Tuning a minibinder against an arsenate reductase family protein

The binder covers a surface of loops and neighbouring helices on an arsenate reductase family protein from Bacteroidota. The patch includes a cysteine-bearing loop near the start of the chain and a stretch where basic side chains flank a leucine. All structures and changes in binding here come from prediction, not experiment.

Target sequence: MKKVFYLSTCSTCIRIIKEVSFPSDIDWIDVKSNPIGEEDLTKLYLKTGSYEAVFSKRALKFSAIKDSLTDDKSYRAWLLKEYTFLKRPIIVYDDFISVGSDKKAVEALKIKFGSA

Starting binder, 81 residues: MRRLSREEIRELKEAIELAKRVLRKMMRNGELKPPEEDVREIARLGSKFHPEITEERIKEMGLEAIDDIITYLEEMLKENQ

Co-folded model of the target and the binder:
């Protein structure tokens, strides 16, 4: 798996993408246009051990559904239904995975791929 | 689920169109933060439909907030048509 899951309207996401020297064989997935499917989401789970680990609580819809998030199945179900719940960016390159936009995640990306 | 009146549906469409206009302008110009007047107007029109559609949220999240607002309001419109 060699993919970047991103959102073009997320300014932090776009900044991170521009700061890292990604390989040319990586697939760029705008999650609004191409919502994550079951196969890719399963691969993210296998690498992180948790659907909650890739779940973002920032979307407006979160307040309406937060009480329904009772187990891994409920996180998985919502991640498949609504692109706004997927954390971004997510970078997968073979064994490597980075989730989110915090400084440690950006540092790991630059160590792995180099600064642009 | 609350059904919206004809007037509320018109207002919802107005909010969606404003937010889309602002998003398109920002994307075209490469702008990450909306002008304060646009922030106030989106929040004014949108807050009727969700209490977290606020100036503070739009200022904090920028383009992403506006995109999320459009997505949310369009789903609401679809459920009422």
């Amino acid at each position: 798996m060699k993919k970047v899951f991103y959102l073009s309207t997320c300014s932090t996401c776009i900044r991170i993408i521009k700061e890292v020297s990604f390989p040319s064989d990586i697939d760029w997935i705008d999650v609004k246009s191409n919502p994550i499917g079951e196969e890719d989401l399963t691969k993210l789970y296998l690498k992180t051990g948790s659907y909650e680990a890739v779940f973002s609580k920032r979307a407006l819809k979160f307040s309406a559904i937060k009480d329904s998030l009772t187990d891994d199945k409920s996180y998985r179900a919502w991640l498949l239904k609504e692109y706004t719940f997927l954390k971004r960016p997510i970078i997968v390159y073979d064994d490597f995975i980075s989730v989110g936009s915090d400084k440690k995640a950006v540092e790991a990306l630059k160590i792995k791929f180099g600064s642009a | 689920m609350r059904r919206l009146s004809r007037e509320e549906i018109r207002e919802l469409k107005e909010a969606i169109e404003l937010a889309k206009r602002v998003l398109r302008k920002m994307m075209r110009n490469g702008e990450l933060k909306p002008p304060e007047e646009d922030v106030r107007e989106i929040a004014r029109l949108g807050s009727k439909f969700h209490p977290e559609i606020t100036e503070e949220r739009i200022k904090e999240m920028g383009l992403e907030a506006i995109d999320d607002i459009i997505t949310y309001l369009e789903e609401m419109l679809k459920e009422n048509q």

Each mutant is built on, and compared with, the working design, meaning the best so far. Residues belong to the binder unless labelled as the target's.

1. Q: What does E64S do in helix 4? A: It is predicted to impair binding. E64 forms salt bridges with target R58 and R88, rests against target C10 and shares a backbone hydrogen bond with target T9. Serine is short and uncharged, so lost charge pairing may explain why the mutant cannot be placed reliably.

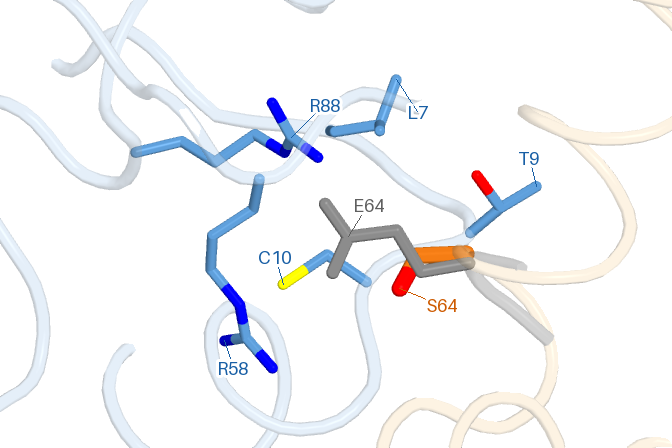
E64S beside target T9, C10, R58 and R88, with the old side chain gray, the new one orange and target residues blue. Here and below, any dashes link polar atoms that lie close in one sampled model; some don't hold up in repeat predictions, and the text doesn't count them.

2. Q: How does E64P fare? A: It ranks far lower, with no dependable placement. Proline also lacks the charge, and it has no amide hydrogen to donate, which probably compromises the backbone bond to target T9.

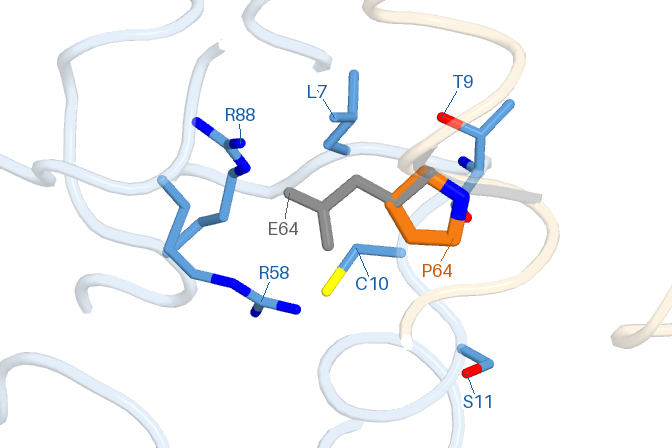
E64P overlaid on the earlier pose, near target T9, C10, R58 and R88.

3. Q: And E64R? A: This is expected to be a much weaker binder, and its position is uncertain. A positive side chain replaces the partner of the target's arginines, presumably turning attraction into repulsion.

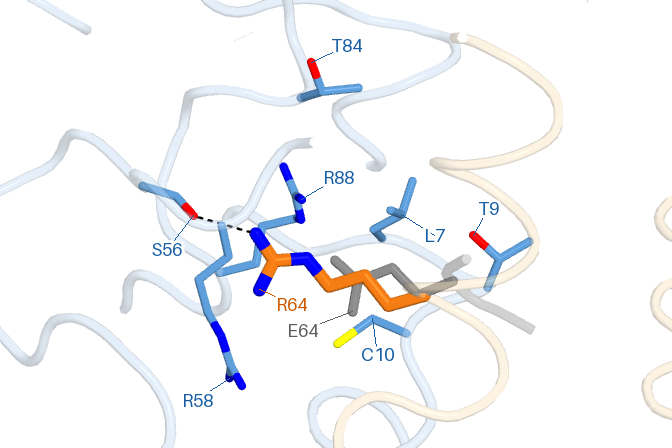
E64R near target T9, R58 and R88.

4. Q: What comes of H50F+I53V+R57L+L63V? A: The mutant falls far behind in the prediction. H50 and I53, in a loop, and R57, in helix 3, normally surround target L60, while L63 in helix 4 meets target T9. The greasy replacements cannot make the side-chain hydrogen bonds of H50 and R57. No clear pose emerges, and no single mutation can be blamed.

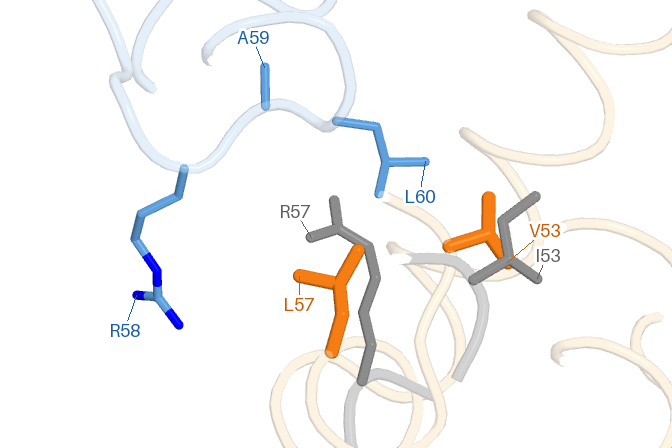
R57L+I53V beside target R58, A59 and L60.

5. Q: What about H50I+I53W+R57W? A: It ranks much lower, without a trustworthy pose. The bonds from H50 to the target's L60 backbone and S63, and from R57 to the target's R58 backbone, are again at stake. The tryptophans may also crowd the site.

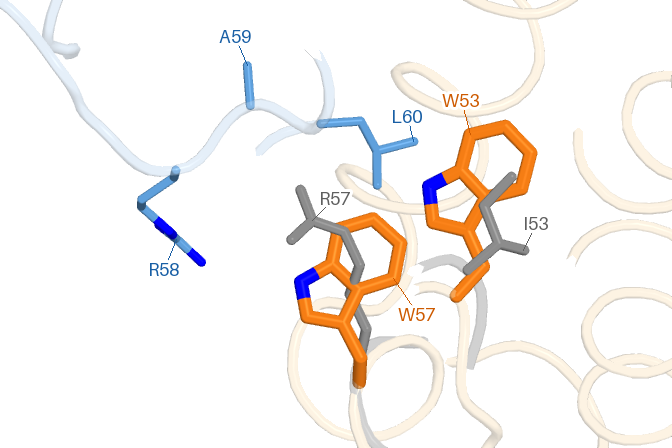
R57W+I53W overlaid on the earlier pose, by target R58, A59 and L60.

6. Q: What does L32F do in the loop after helix 1? A: It is predicted to improve binding greatly. Leucine touches only target S11, whereas phenylalanine lies across target T9, C10, S11 and I14. The broad nonpolar ring seems to cover this patch more fully. L32F joins the working design.

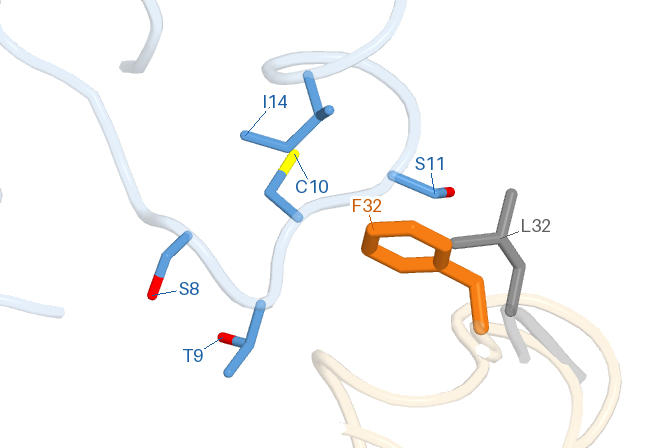
L32F with target T9, C10, S11 and I14.

7. Q: How does R57E compare? A: It comes out far behind in the prediction, with its placement unresolved. Arginine leans on target L60 and hydrogen bonds to the backbone of target R58. Glutamate is shorter and cannot donate that bond, a likely reason for the loss.

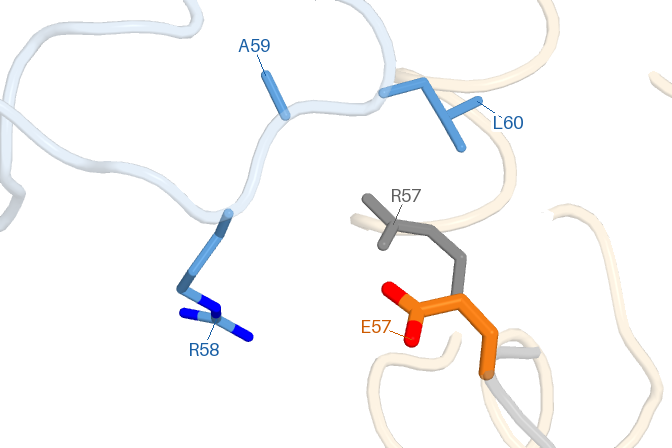
R57E overlaid on the earlier pose, near target R58, A59 and L60.

8. Q: What follows from F32Q? A: A much weaker binder is expected, and no reliable pose is found. A flexible polar amide is probably a poor substitute for the ring covering target T9 through S11 and I14.

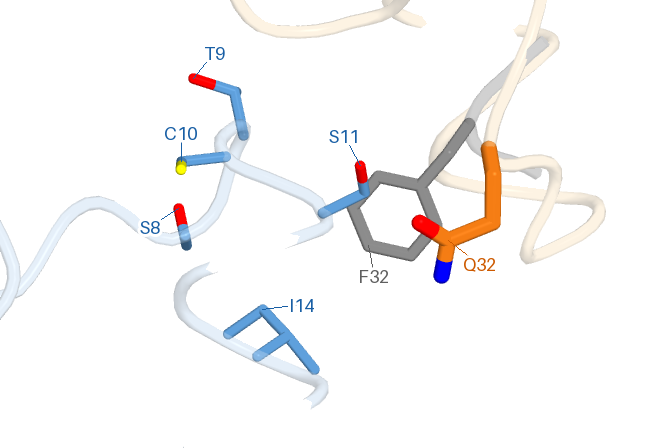
F32Q overlaid on the earlier pose, beside target T9, C10, S11 and I14.

9. Q: Where does F32Y+I53V+R57K land? A: It ranks far lower. V53 still touches target L60, and K57 keeps the bond to the target's R58 backbone but loses contact with target L60. Y32 makes no lasting contact. Its hydroxyl may suit the patch poorly, though this mutant does not isolate that effect.

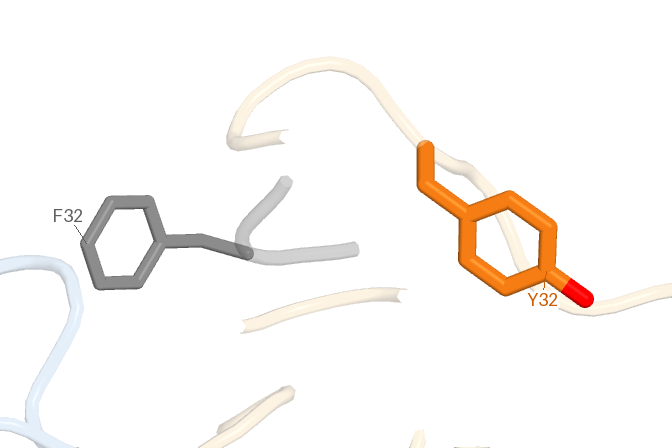
F32Y, with the old binder overlaid on the new pose and no target residue near enough to draw.

10. Q: What does L63I do? A: It is predicted to impair binding severely. Leucine sits against target T9, while isoleucine only grazes target T12. F32 also loses target T9, D67 its close fit against target K32, and T71 its hydrogen bond to target Y83. Branching nearer the backbone may shift how the binder sits.

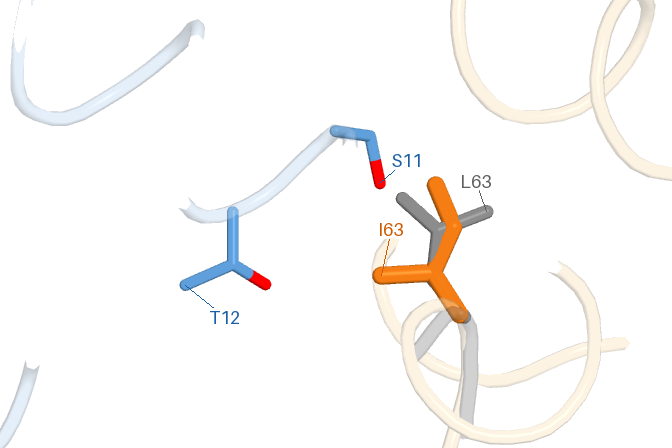
L63I near target S11 and T12, with the old binder overlaid on the new pose.

11. Q: How does E75T, further along helix 4, fare? A: It ranks higher. Glutamate pairs with target K61 but also lies near the negative target E82. Threonine gives up the salt bridge yet still touches target K61, and D67 gains contact and a hydrogen bond with target Y83. Relief of repulsion may outweigh the lost pairing. E75T is kept.

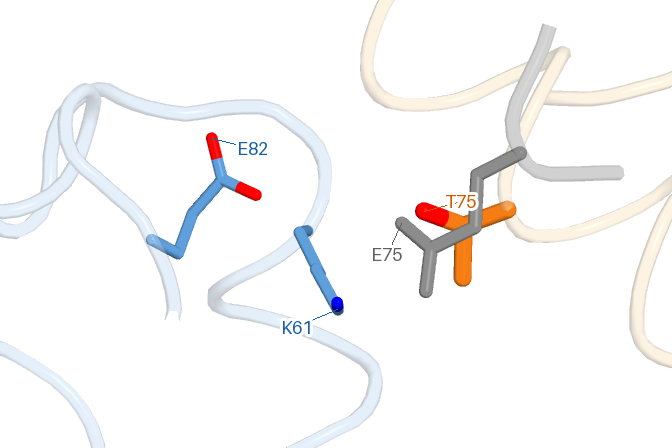
E75T with target K61 and E82.

12. Q: What comes of L23I+L63I+D68E+T71R? A: Binding is predicted to suffer greatly. I63 retains target T9, and E68 preserves the contacts with target A59 and L60. R71 reaches target E82 and Y83 but brings positive charge near target K61. I23 loses a faint contact, M27 leaves target T9, and hydrogen bonds from H50 to target S63 and D67 to target T9 disappear. The cause cannot be pinned on one mutation.

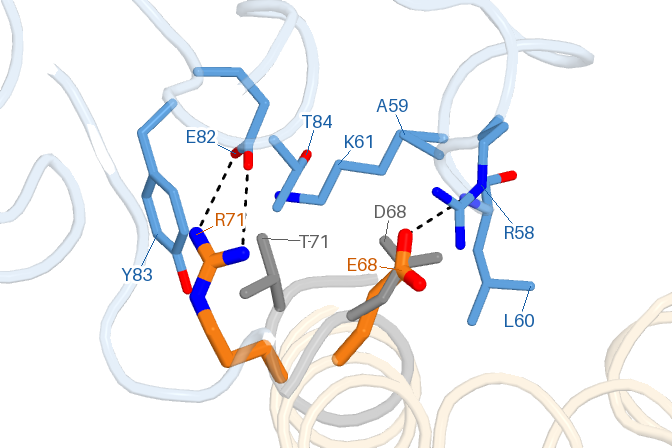
D68E+T71R among target A59, L60, K61, E82 and Y83.

13. Q: And F32V+E52Q+D67G+D68E? A: It ends up far behind in the prediction, with no settled pose. E52 only brushes target L60, and E68 keeps its charge. Likelier causes are the loss of the F32 ring and of the D67 side chain, which engages target T9, K32 and Y83.

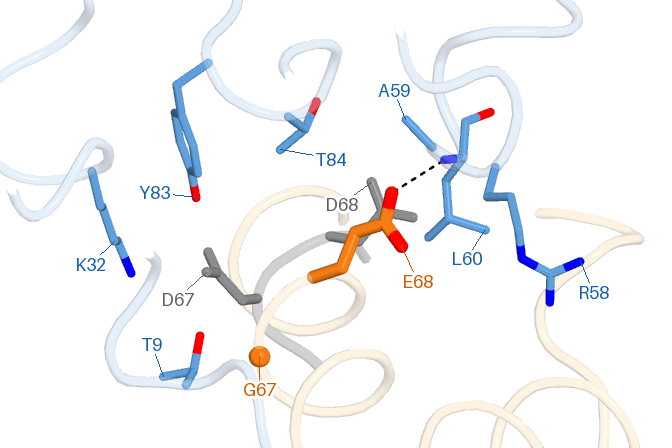
D68E+D67G near target T9, K32, L60 and Y83.

14. Q: How does H50F+E52Y+L63I+I69A compare? A: It is expected to be a weaker binder. F50 touches target L60 and K61, Y52 reaches target S63 and A64, and I63 stays on target T9. However, the H50 hydrogen bonds vanish, A69 hardly reaches target L60, and I53 loses it. The new contacts apparently do not repay a looser hold around that leucine.

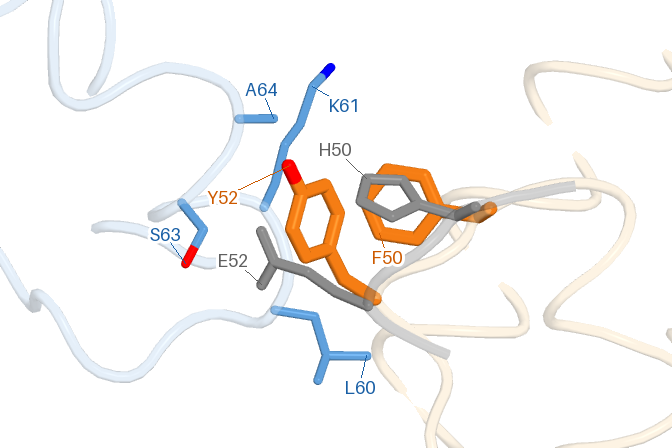
H50F+E52Y by target L60, K61, S63 and A64, with the old binder overlaid on the new pose.

15. Q: What does E31G+T71N+Y72W do? A: It comes out ahead in the prediction. The larger W72 ring keeps target L60 and K61 and adds target A64, while N71 turns a faint contact into a hydrogen bond with target E82. Position 31 makes no steady contact either way. E64 regains its salt bridge to target R58, though some contacts with target T9 and C10 lapse. Credit cannot be divided, and all three mutations carry forward.

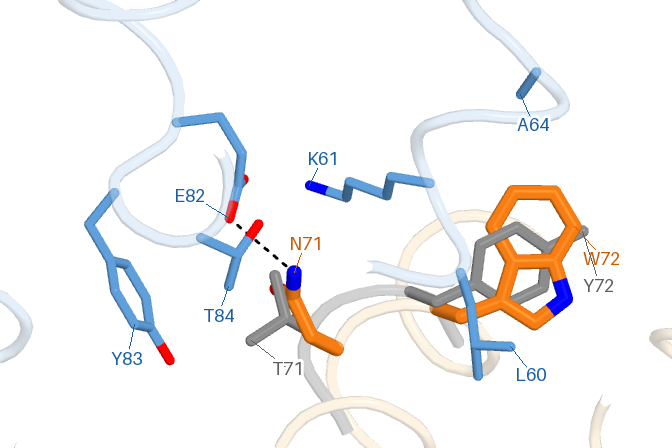
Y72W+T71N with target L60, K61, A64 and E82.

16. Q: What about R6E+L23F+D67E+L73F? A: It is predicted to improve binding. F23, in helix 1, reaches target T9 where leucine did not. The longer E67 keeps the salt bridge to target K32 and hydrogen bonds to target T9 instead of Y83. Positions 6 and 73 stay off the interface, and N71 loses its bond to target E82. Better coverage of target T9 may explain the joint gain. All four mutations are kept.

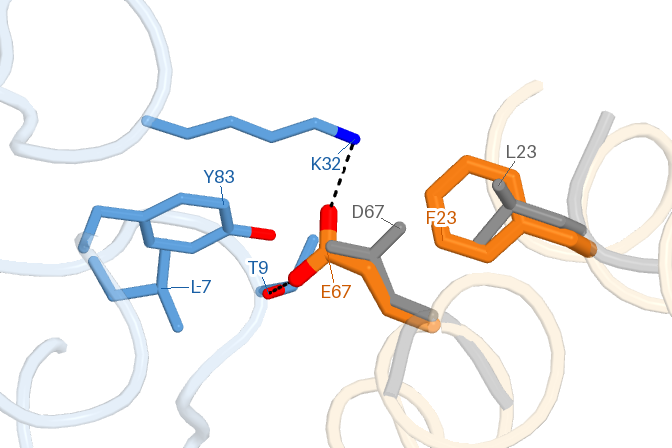
D67E+L23F near target T9, K32 and Y83.

17. Q: How does R57A+E64K+I69M fare? A: It ranks far lower and cannot be positioned with confidence. A57 lacks the arginine's hydrogen-bonding side chain, and K64 would face the target's R58 and R88 with like charge, echoing earlier losses at both sites. The effect of M69, replacing a contact with target L60, cannot be separated.

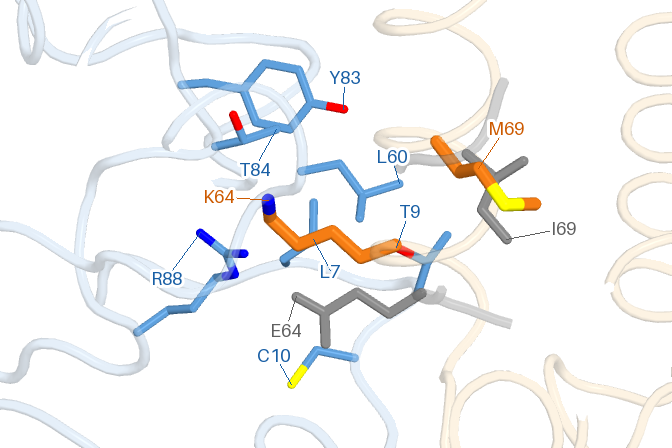
E64K+I69M overlaid on the earlier pose, near target T9, C10, L60 and R88.

The best design is mutant 16, carrying R6E+L23F+E31G+L32F+D67E+T71N+Y72W+L73F+E75T. It is expected to be a much stronger binder than the start, and its interface is predicted with confidence.

Final binder: MRRLSEEEIRELKEAIELAKRVFRKMMRNGGFKPPEEDVREIARLGSKFHPEITEERIKEMGLEAIEDIINWFETMLKENQ

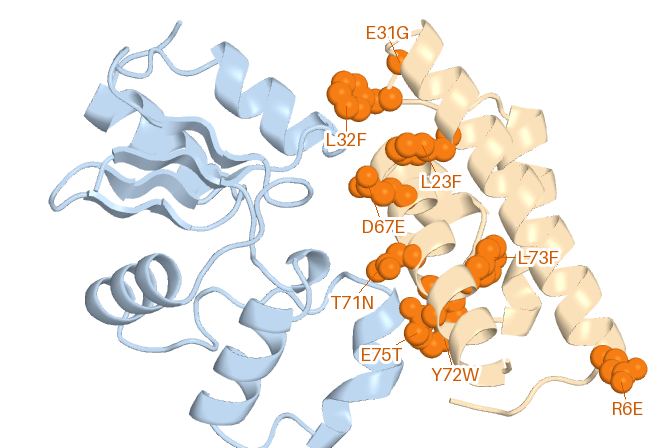
The final complex, with the target pale blue, the binder pale orange and side chains that differ from the start as orange spheres.

The predictions favor glutamate at 64 facing target R58 and R88, and an acid at 67 facing target K32. Around target T9, S11 and I14 they favor nonpolar cover from F32 and L63, with F23 supported only as part of a group. Target L60 is best enclosed by I53, I69 and an aromatic ring at 72, with H50, R57 and D68 hydrogen bonding to the nearby target backbone. Between target K61 and E82, neutral threonine at 75 is preferred to glutamate. The predictions argue against removing or reversing the charge at 64, a polar side chain at 32, isoleucine at 63, and trading the hydrogen bonds of H50 and R57 for hydrophobic bulk.